The target is a DAGKc domain-containing protein from Actinomycetes.

Target sequence: MRGIVLACGNTQSPLITDGDGFEVRRVSERPGKAEVDPLLADLGDRRLVVVGTDGDLNAVALRLLRTERLTEVVVGYVPVSPKSQVAELWGLPTDLGRALDLARTGDADRVPLVRDDVGGVLVGLGSLGPVRGVGYCDDTVVLRGPASRLEVTPDPDGGAGLVVRVVQRRLLGRKTTTTTGRAFQLGCVPAHVESDGHAHPRPMSKWTWYRHTEDLRLVRGMR

Starting minibinder sequence: MLTPRERVIKMGLSKGFTEEEAEFAYEMAMNEVDNDEKKVDEMAKIIFEKYPDKLYEELKYFLGQ

In silico complex, binder last:
Amino acid sequence: MRGIVLACGNTQSPLITDGDGFEVRRVSERPGKAEVDPLLADLGDRRLVVVGTDGDLNAVALRLLRTERLTEVVVGYVPVSPKSQVAELWGLPTDLGRALDLARTGDADRVPLVRDDVGGVLVGLGSLGPVRGVGYCDDTVVLRGPASRLEVTPDPDGGAGLVVRVVQRRLLGRKTTTTTGRAFQLGCVPAHVESDGHAHPRPMSKWTWYRHTEDLRLVRGMR
Amino acid sequence: MLTPRERVIKMGLSKGFTEEEAEFAYEMAMNEVDNDEKKVDEMAKIIFEKYPDKLYEELKYFLGQ
């Protein structure tokens, strides 16, 4: 008895089938409390493999946070898109067969989980742009004025927990700066926030991303 | 007596820019000089005198958000 493969949304493949101690469960895209929490309650010591988009992994990670199962559950991720920002961030395979093999059998690492201040999480890429305002990473001002793009990820090297990347236009060319820290805080002219491929439904004049106190146990196959 | 922001705004007004344009030029200048307040007046002057079209384009872009 090894795990559950959670097939999110319209994911279809002959490779996604019961076997090798894994049971396939099908859920909606970005599955919520009603679909995920009963599965977690019955999970025991089994591994959870999420097959889907970065937003599907985000939704599952949120339920792990809300049910206090982050430290107990090993999570494998099988991205359905070769363009997954989570896969890029953590060096995960995007070939379905290789991703499934890794997710089922690989070793897990503890990786930072990032939260926002509107009840969500961030597992891959958070972004805004264009944006004009004042941004801080911990005590460091990382933005004062306009930026064409502002990106936050969990820190792939662990560290303080998150990475802020700011892209600003200059008179000649552009400037990209990268800062690591535990928290990112922004006050701005209302701007659109995207987290893991999903847009926040309204423009925001303030936003925070910060490292949660517990890590996500993510299968990466340690190398 | 005047802050760096106030000095740049006064400079922009004296050159015929609006307060909004001068404030945005201050933000552009601070970005150009990596927030070094000692360099911002010189950079703002360059923006007003040599790059007014860029100032107008950038302000319009960020206002249209």

All structures and outcomes described here are computational predictions, and none has been measured in an experiment.

The first design, D34->P, ranks lower than the starting binder, which serves as the reference until a design outranks it. Binder D34 lies in a loop and forms salt bridges with target R170 and K175, whereas proline only grazes K175. Contacts also shift at nearby binder residues N31 and E32. Loss of the negative charge is the likely cause, although proline may also constrain the loop.

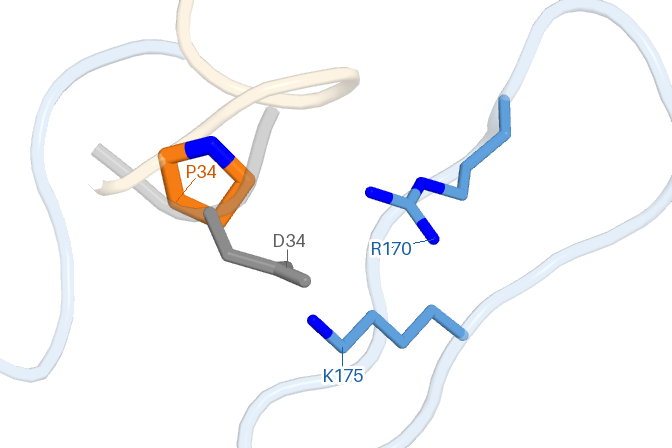
D34->P beside target R170 and K175, with the old side chain in gray, the new one in orange and target residues in blue. Each close-up shows one of several predicted models, with close polar atoms joined by dashes; the description keeps to bonds found in a majority of the models.

Y51->I is predicted to be neutral and is not kept. Tyrosine at this loop position rests against target L171, and isoleucine does the same, suggesting that the contact needs no aromatic ring. Added packing of binder E27 against target P146 and of binder K54 against target L171 brings no net benefit.

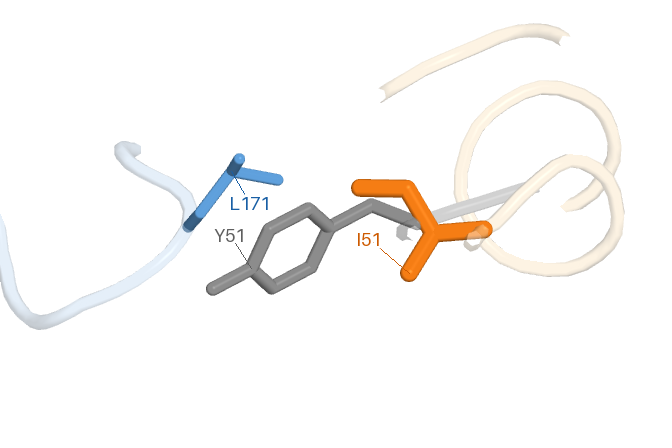
Y51->I, shown with target L171.

With K15->Y, computed binding stays about the same, and the reference is unchanged. Position 15 is in the binder's first helix, where neither lysine nor tyrosine makes a persistent contact with the target. The new ring apparently has nothing on the target to engage.

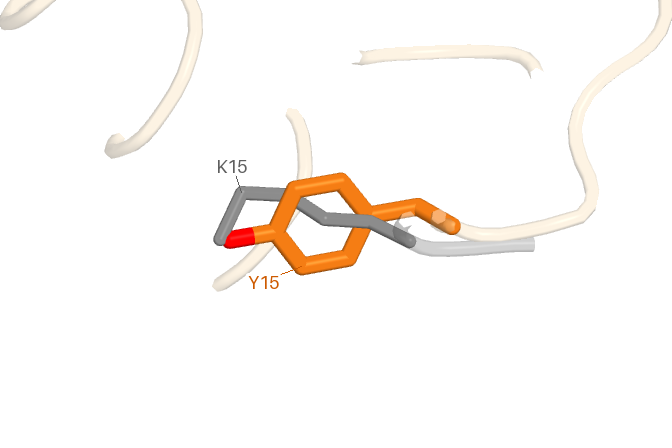
K15->Y, with no target residue near enough to be drawn.

I47->L ranks level with the reference and is not adopted. Isoleucine in the third helix only brushes target L171, while leucine packs against it more fully. The side chains are equal in size and similarly hydrophobic, and the closer fit seems too minor a change to matter.

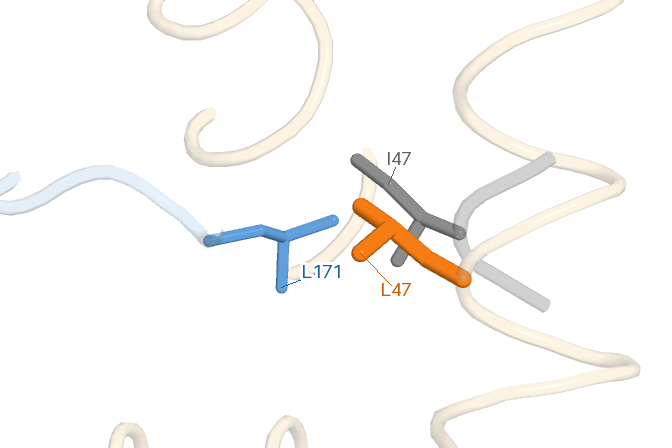
I47->L next to target L171.

N35->Q is predicted to be beneficial, and this design becomes the reference. The loop asparagine has no consistent target contact, but glutamine, longer by a methylene group, just reaches target R144. Binder N31 also rearranges, gaining a hydrogen bond to the backbone of target P146 while giving up its packing against target Q168 and its bond to the backbone of target R169. The benefit may come from the extra reach, from this rearrangement or from both.

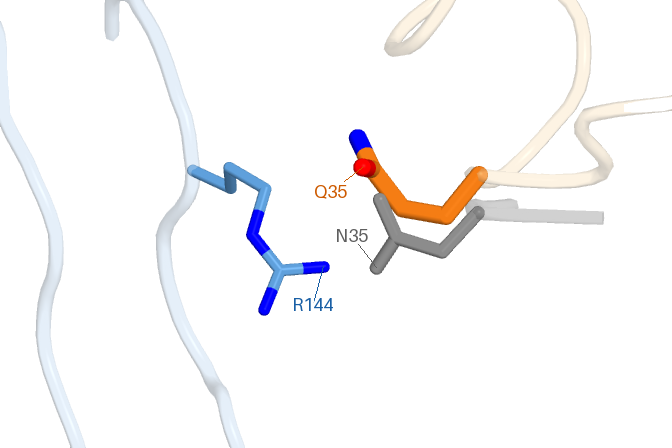
N35->Q, shown with target R144.

M43->L has no appreciable effect on computed binding, so methionine stays. Both residues sit in the third helix at the fringe of the interface, making only glancing contact with target L171. Binder E27 stops packing against target G145, with no evident cost.

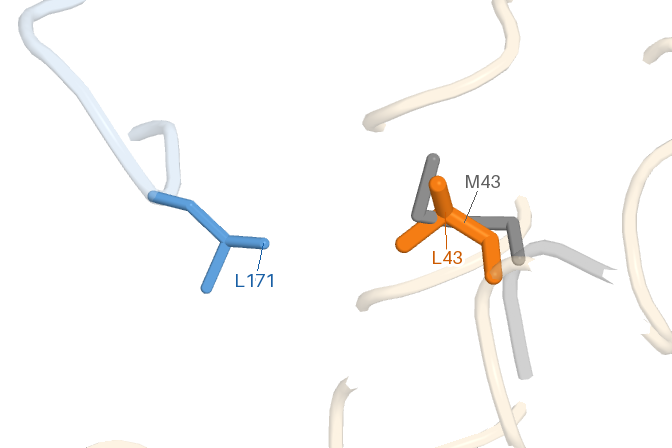
M43->L near target L171.

F17->Y/E21->Q/L59->I is predicted to boost binding greatly, and all three substitutions enter the reference. Loop position 17 and position 21 in the second helix have no lasting target contact before or after. In the fourth helix, L59 skims target R132, and I59 loses even that.

The gains appear elsewhere: binder Q35 forms a hydrogen bond to the backbone of target R144, binder E58 packs against target R169, and binder Y61 meets target S148. The substitutions may adjust how the helices sit together and present these residues, but the effect cannot be assigned to any one of them.

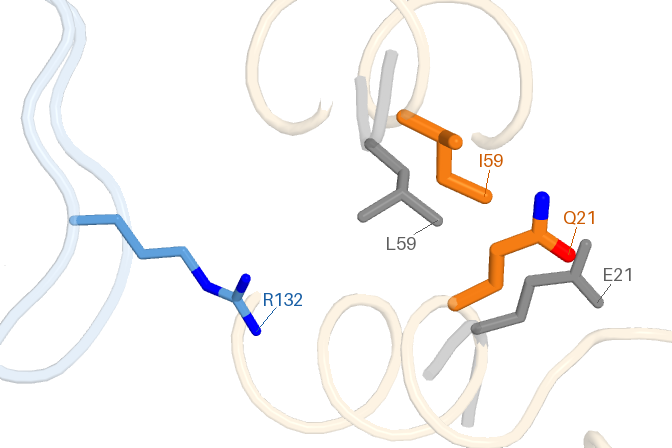
L59->I and E21->Q, shown with target R132.

Computed binding goes down sharply with F62->S, which is discarded. In the reference, this phenylalanine of the fourth helix lies across target P130, P146, A147 and S148, a largely nonpolar patch that suits a broad ring. Serine makes only faint contact with target P130, R132 and P146, and the bond from binder Q35 to target R144 disappears. A small polar side chain probably leaves too much of the patch uncovered.

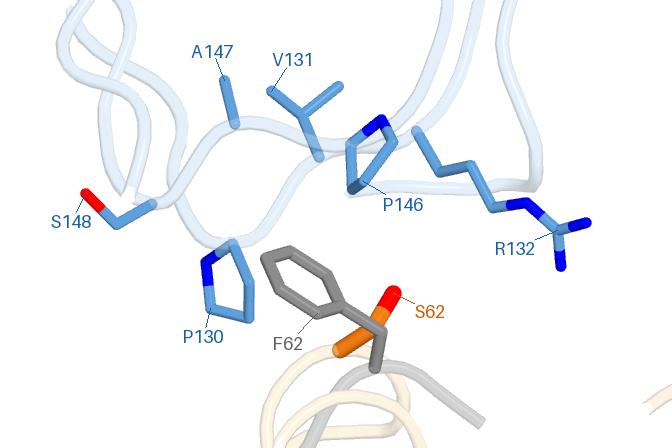
F62->S among target P130, V131, R132, P146, A147 and S148.

E32->D/I47->Q/F62->R ranks far lower and is not carried forward. In the reference, binder E32 lies against target R170 and L171 and hydrogen-bonds to the L171 backbone. Binder I47 also packs against that leucine, and binder F62 covers the proline patch. The variant cannot be placed reliably on the target, so its contacts are unknown. Shorter reach at 32, polarity at 47 and a positive charge at 62 near target arginines could each contribute.

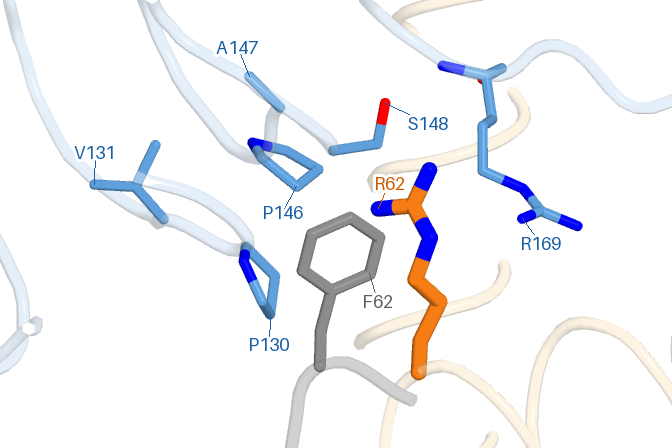
F62->R with target P130, V131, P146, A147, S148 and R169.

F24->W/E27->T/F62->Y is predicted to be strongly deleterious, and the reference stands. In the binder's second helix, W24 keeps the packing of F24 against target R132 and P146. T27 touches target P146 but lacks the glutamate's salt bridge to target R132 and its contact with target G145. Binder Y62 still covers much of the proline patch, reaches target R132 and R169, and hydrogen-bonds to the backbone of target S148.

Elsewhere, binder E32 gains a backbone hydrogen bond with target R170, and binder N31 loses its bond to target P146. The missing salt bridge is a plausible cause, but the larger rings may also disturb the fit, and this design does not separate the effects.

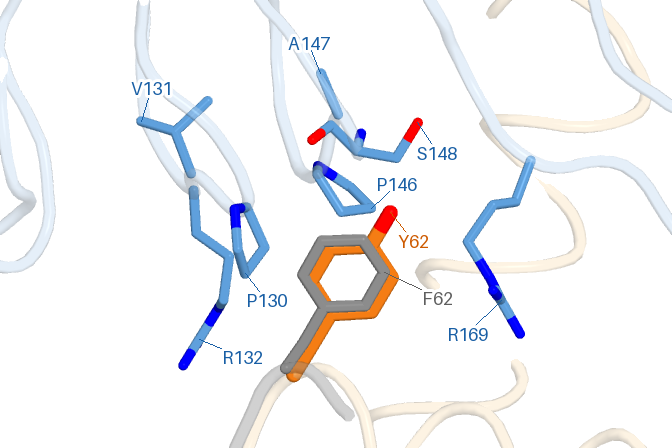
F62->Y with target P130, V131, R132, P146, A147, S148 and R169.

For Y51->Q the prediction is neutral, and tyrosine is retained. Glutamine still leans on target L171, presumably through its methylene groups, although the bond from binder Q35 to target R144 is lost. Together with the isoleucine design, this suggests that position 51 accepts quite different side chains.

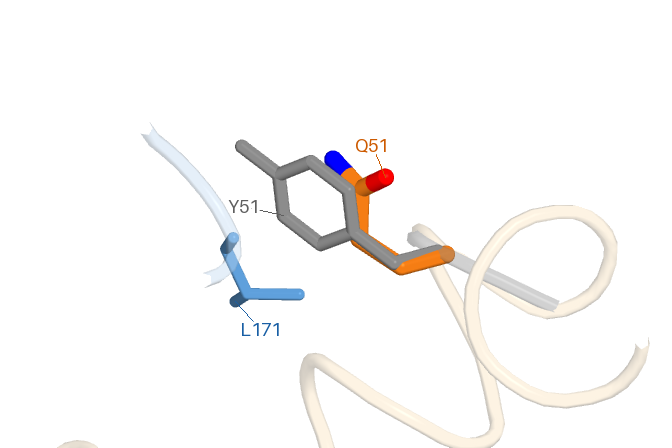
Y51->Q beside target L171.

Y61->K ranks about equal to the reference and is not kept. The tyrosine, in the fourth helix, packs against target P130, S148 and R169. Lysine gives up this packing and puts a positive charge near R169, and binder Q35 again loses its bond to target R144. These changes look unfavorable, so the contacts do not explain the tolerance.

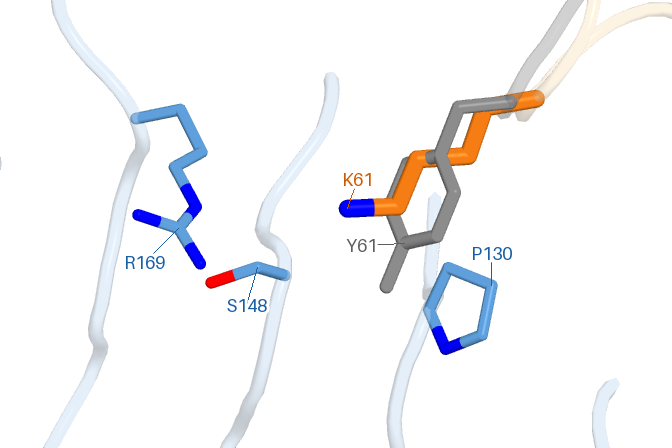
Y61->K with target P130, S148 and R169.

Y56->K is predicted to improve binding and joins the reference. Neither residue at this position in the fourth helix engages the target consistently, but the adjacent binder residue E57 gains a salt bridge with target R169. The effect is probably indirect, with altered local packing or charge allowing the glutamate to approach the arginine.

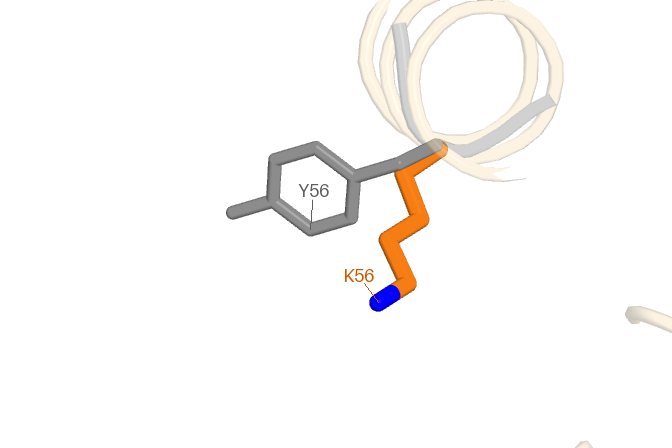
Y56->K, with no target residue close enough to appear.

N31->D is predicted to diminish binding, so asparagine remains. From the second helix, N31 hydrogen-bonds to target Q168 and the backbone of target P146, while its own backbone bonds to target R170. Aspartate preserves the Q168 and R170 bonds but loses the P146 bond, and binder Q35 loses its bond to target R144. A proline backbone can only accept a hydrogen bond, so the likely explanation is that the asparagine amide supplies a donor that a carboxylate lacks.

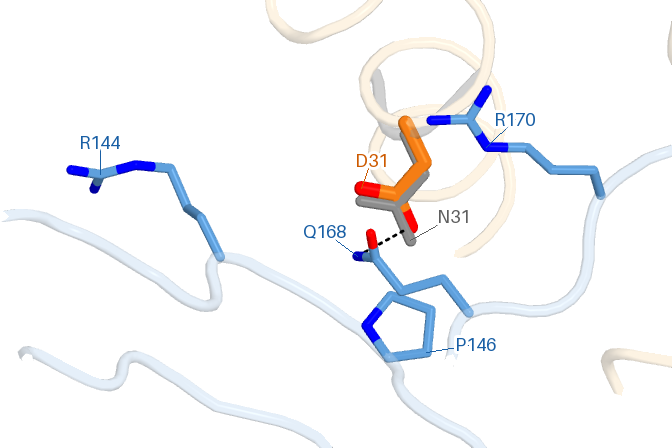
N31->D amid target R144, P146, Q168 and R170.

The F24->L design ranks lower and is set aside. Leucine contacts the same target residues as phenylalanine, R132 and P146. Around it, binder E27 gains contact with target P146, and binder F62 shifts from target S148 toward R132. A flat aromatic face may suit the arginine and proline better than a smaller, branched side chain does, even with the same partners.

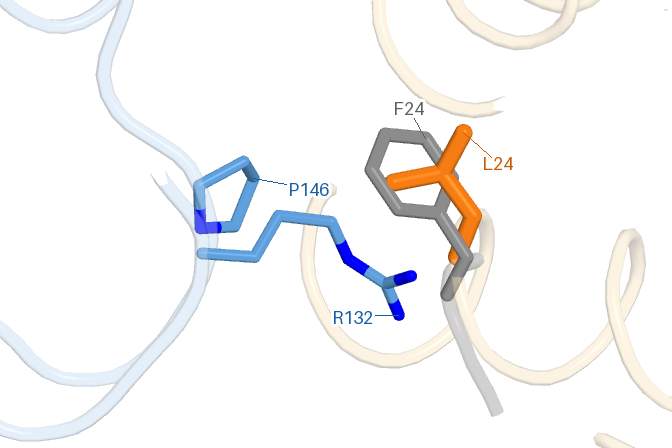
F24->L against target R132 and P146.

M43->V/K54->E/F62->I is predicted to impair binding severely, and none of its substitutions is kept. V43 loses the marginal contact with target L171. E54, in the fourth helix, removes a positive charge from near target R169 but forms no stable contact itself. Of the proline patch, I62 retains only target P146.

Binder Q35 also loses its bond to target R144, binder I47 its packing with target L171, and binder E57 its salt bridge to target R169. New contacts from binder E32 to target R170 and from binder L63 to target V189 do not compensate. Poorer coverage at position 62 would agree with the serine design, although the other substitutions may share responsibility.

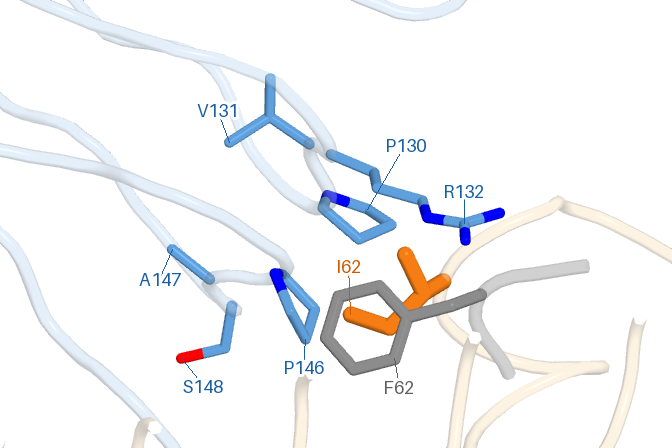
F62->I with target P130, V131, R132, P146, A147 and S148.

With F24->D, computed binding goes down steeply, and phenylalanine stays. The ring had rested against target R132 and P146, whereas the variant has no dependable modelled position on the target. Aspartate could in principle pair with the arginine, but this result and the leucine design suggest that the site depends on broad packing, which an opposite charge cannot replace.

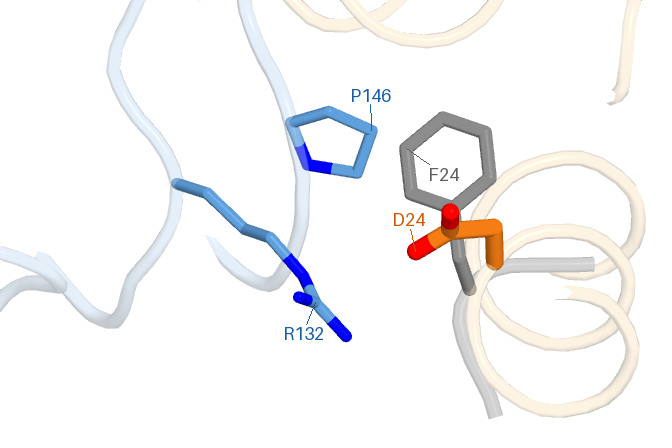
F24->D, with the variant overlaid on the reference pose beside target R132 and P146.

D34->W is predicted to be deleterious and is not retained. Tryptophan packs against target K175 but forfeits the aspartate's salt bridges to target R170 and K175. Proline and tryptophan differ greatly in shape yet both rank lower here, which points to the missing charge as the common cause.

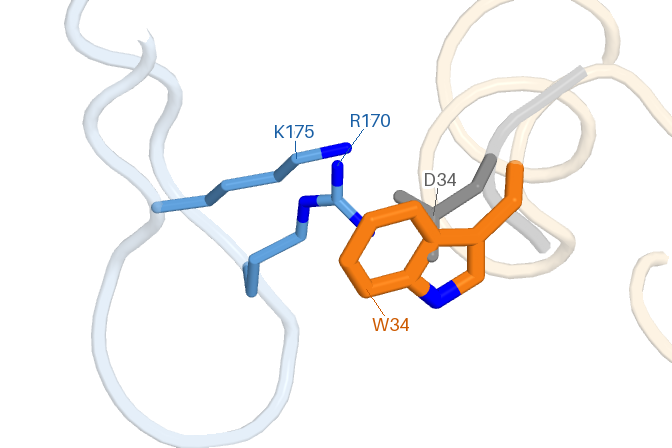
D34->W beside target R170 and K175.

The best design overall is F17->Y/E21->Q/N35->Q/Y56->K/L59->I. It ranks far higher than the starting binder, and its interface is predicted with confidence.

Final minibinder sequence: MLTPRERVIKMGLSKGYTEEQAEFAYEMAMNEVDQDEKKVDEMAKIIFEKYPDKLKEEIKYFLGQ

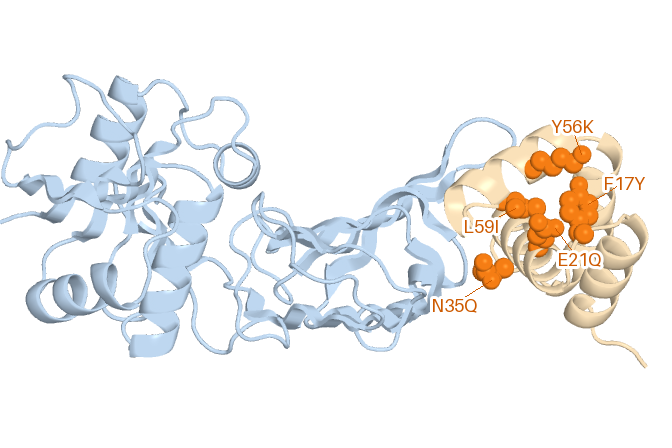
The whole final complex, with the target in pale blue, the binder in pale orange and side chains that differ from the start as orange spheres.

Against this target, the predictions favor aromatic packing supported by acidic and amide side chains. Phenylalanine is the preferred residue among those tried at binder position 24, against target R132 and P146, and at position 62, across target P130, P146, A147 and S148. Acidic residues complement the surrounding positive charge: binder D34 pairs with target R170 and K175, binder E27 with target R132, and binder E57 and E58 with target R169, although only D34 is tested alone. Amides suit binder positions 31 and 35, where asparagine and glutamine bond to the target backbone at P146 and R144, respectively. Binder E32 likewise bonds to the backbone of target L171, a residue also flanked by the more tolerant binder positions 47 and 51.

The predictions also favor keeping binder K56 and, as a group, Y17, Q21 and I59, which appear to help without steadily touching the target. They disfavor replacing either interface phenylalanine with a smaller or polar residue, removing the negative charge at binder position 34, or exchanging the amide at position 31 for an acid.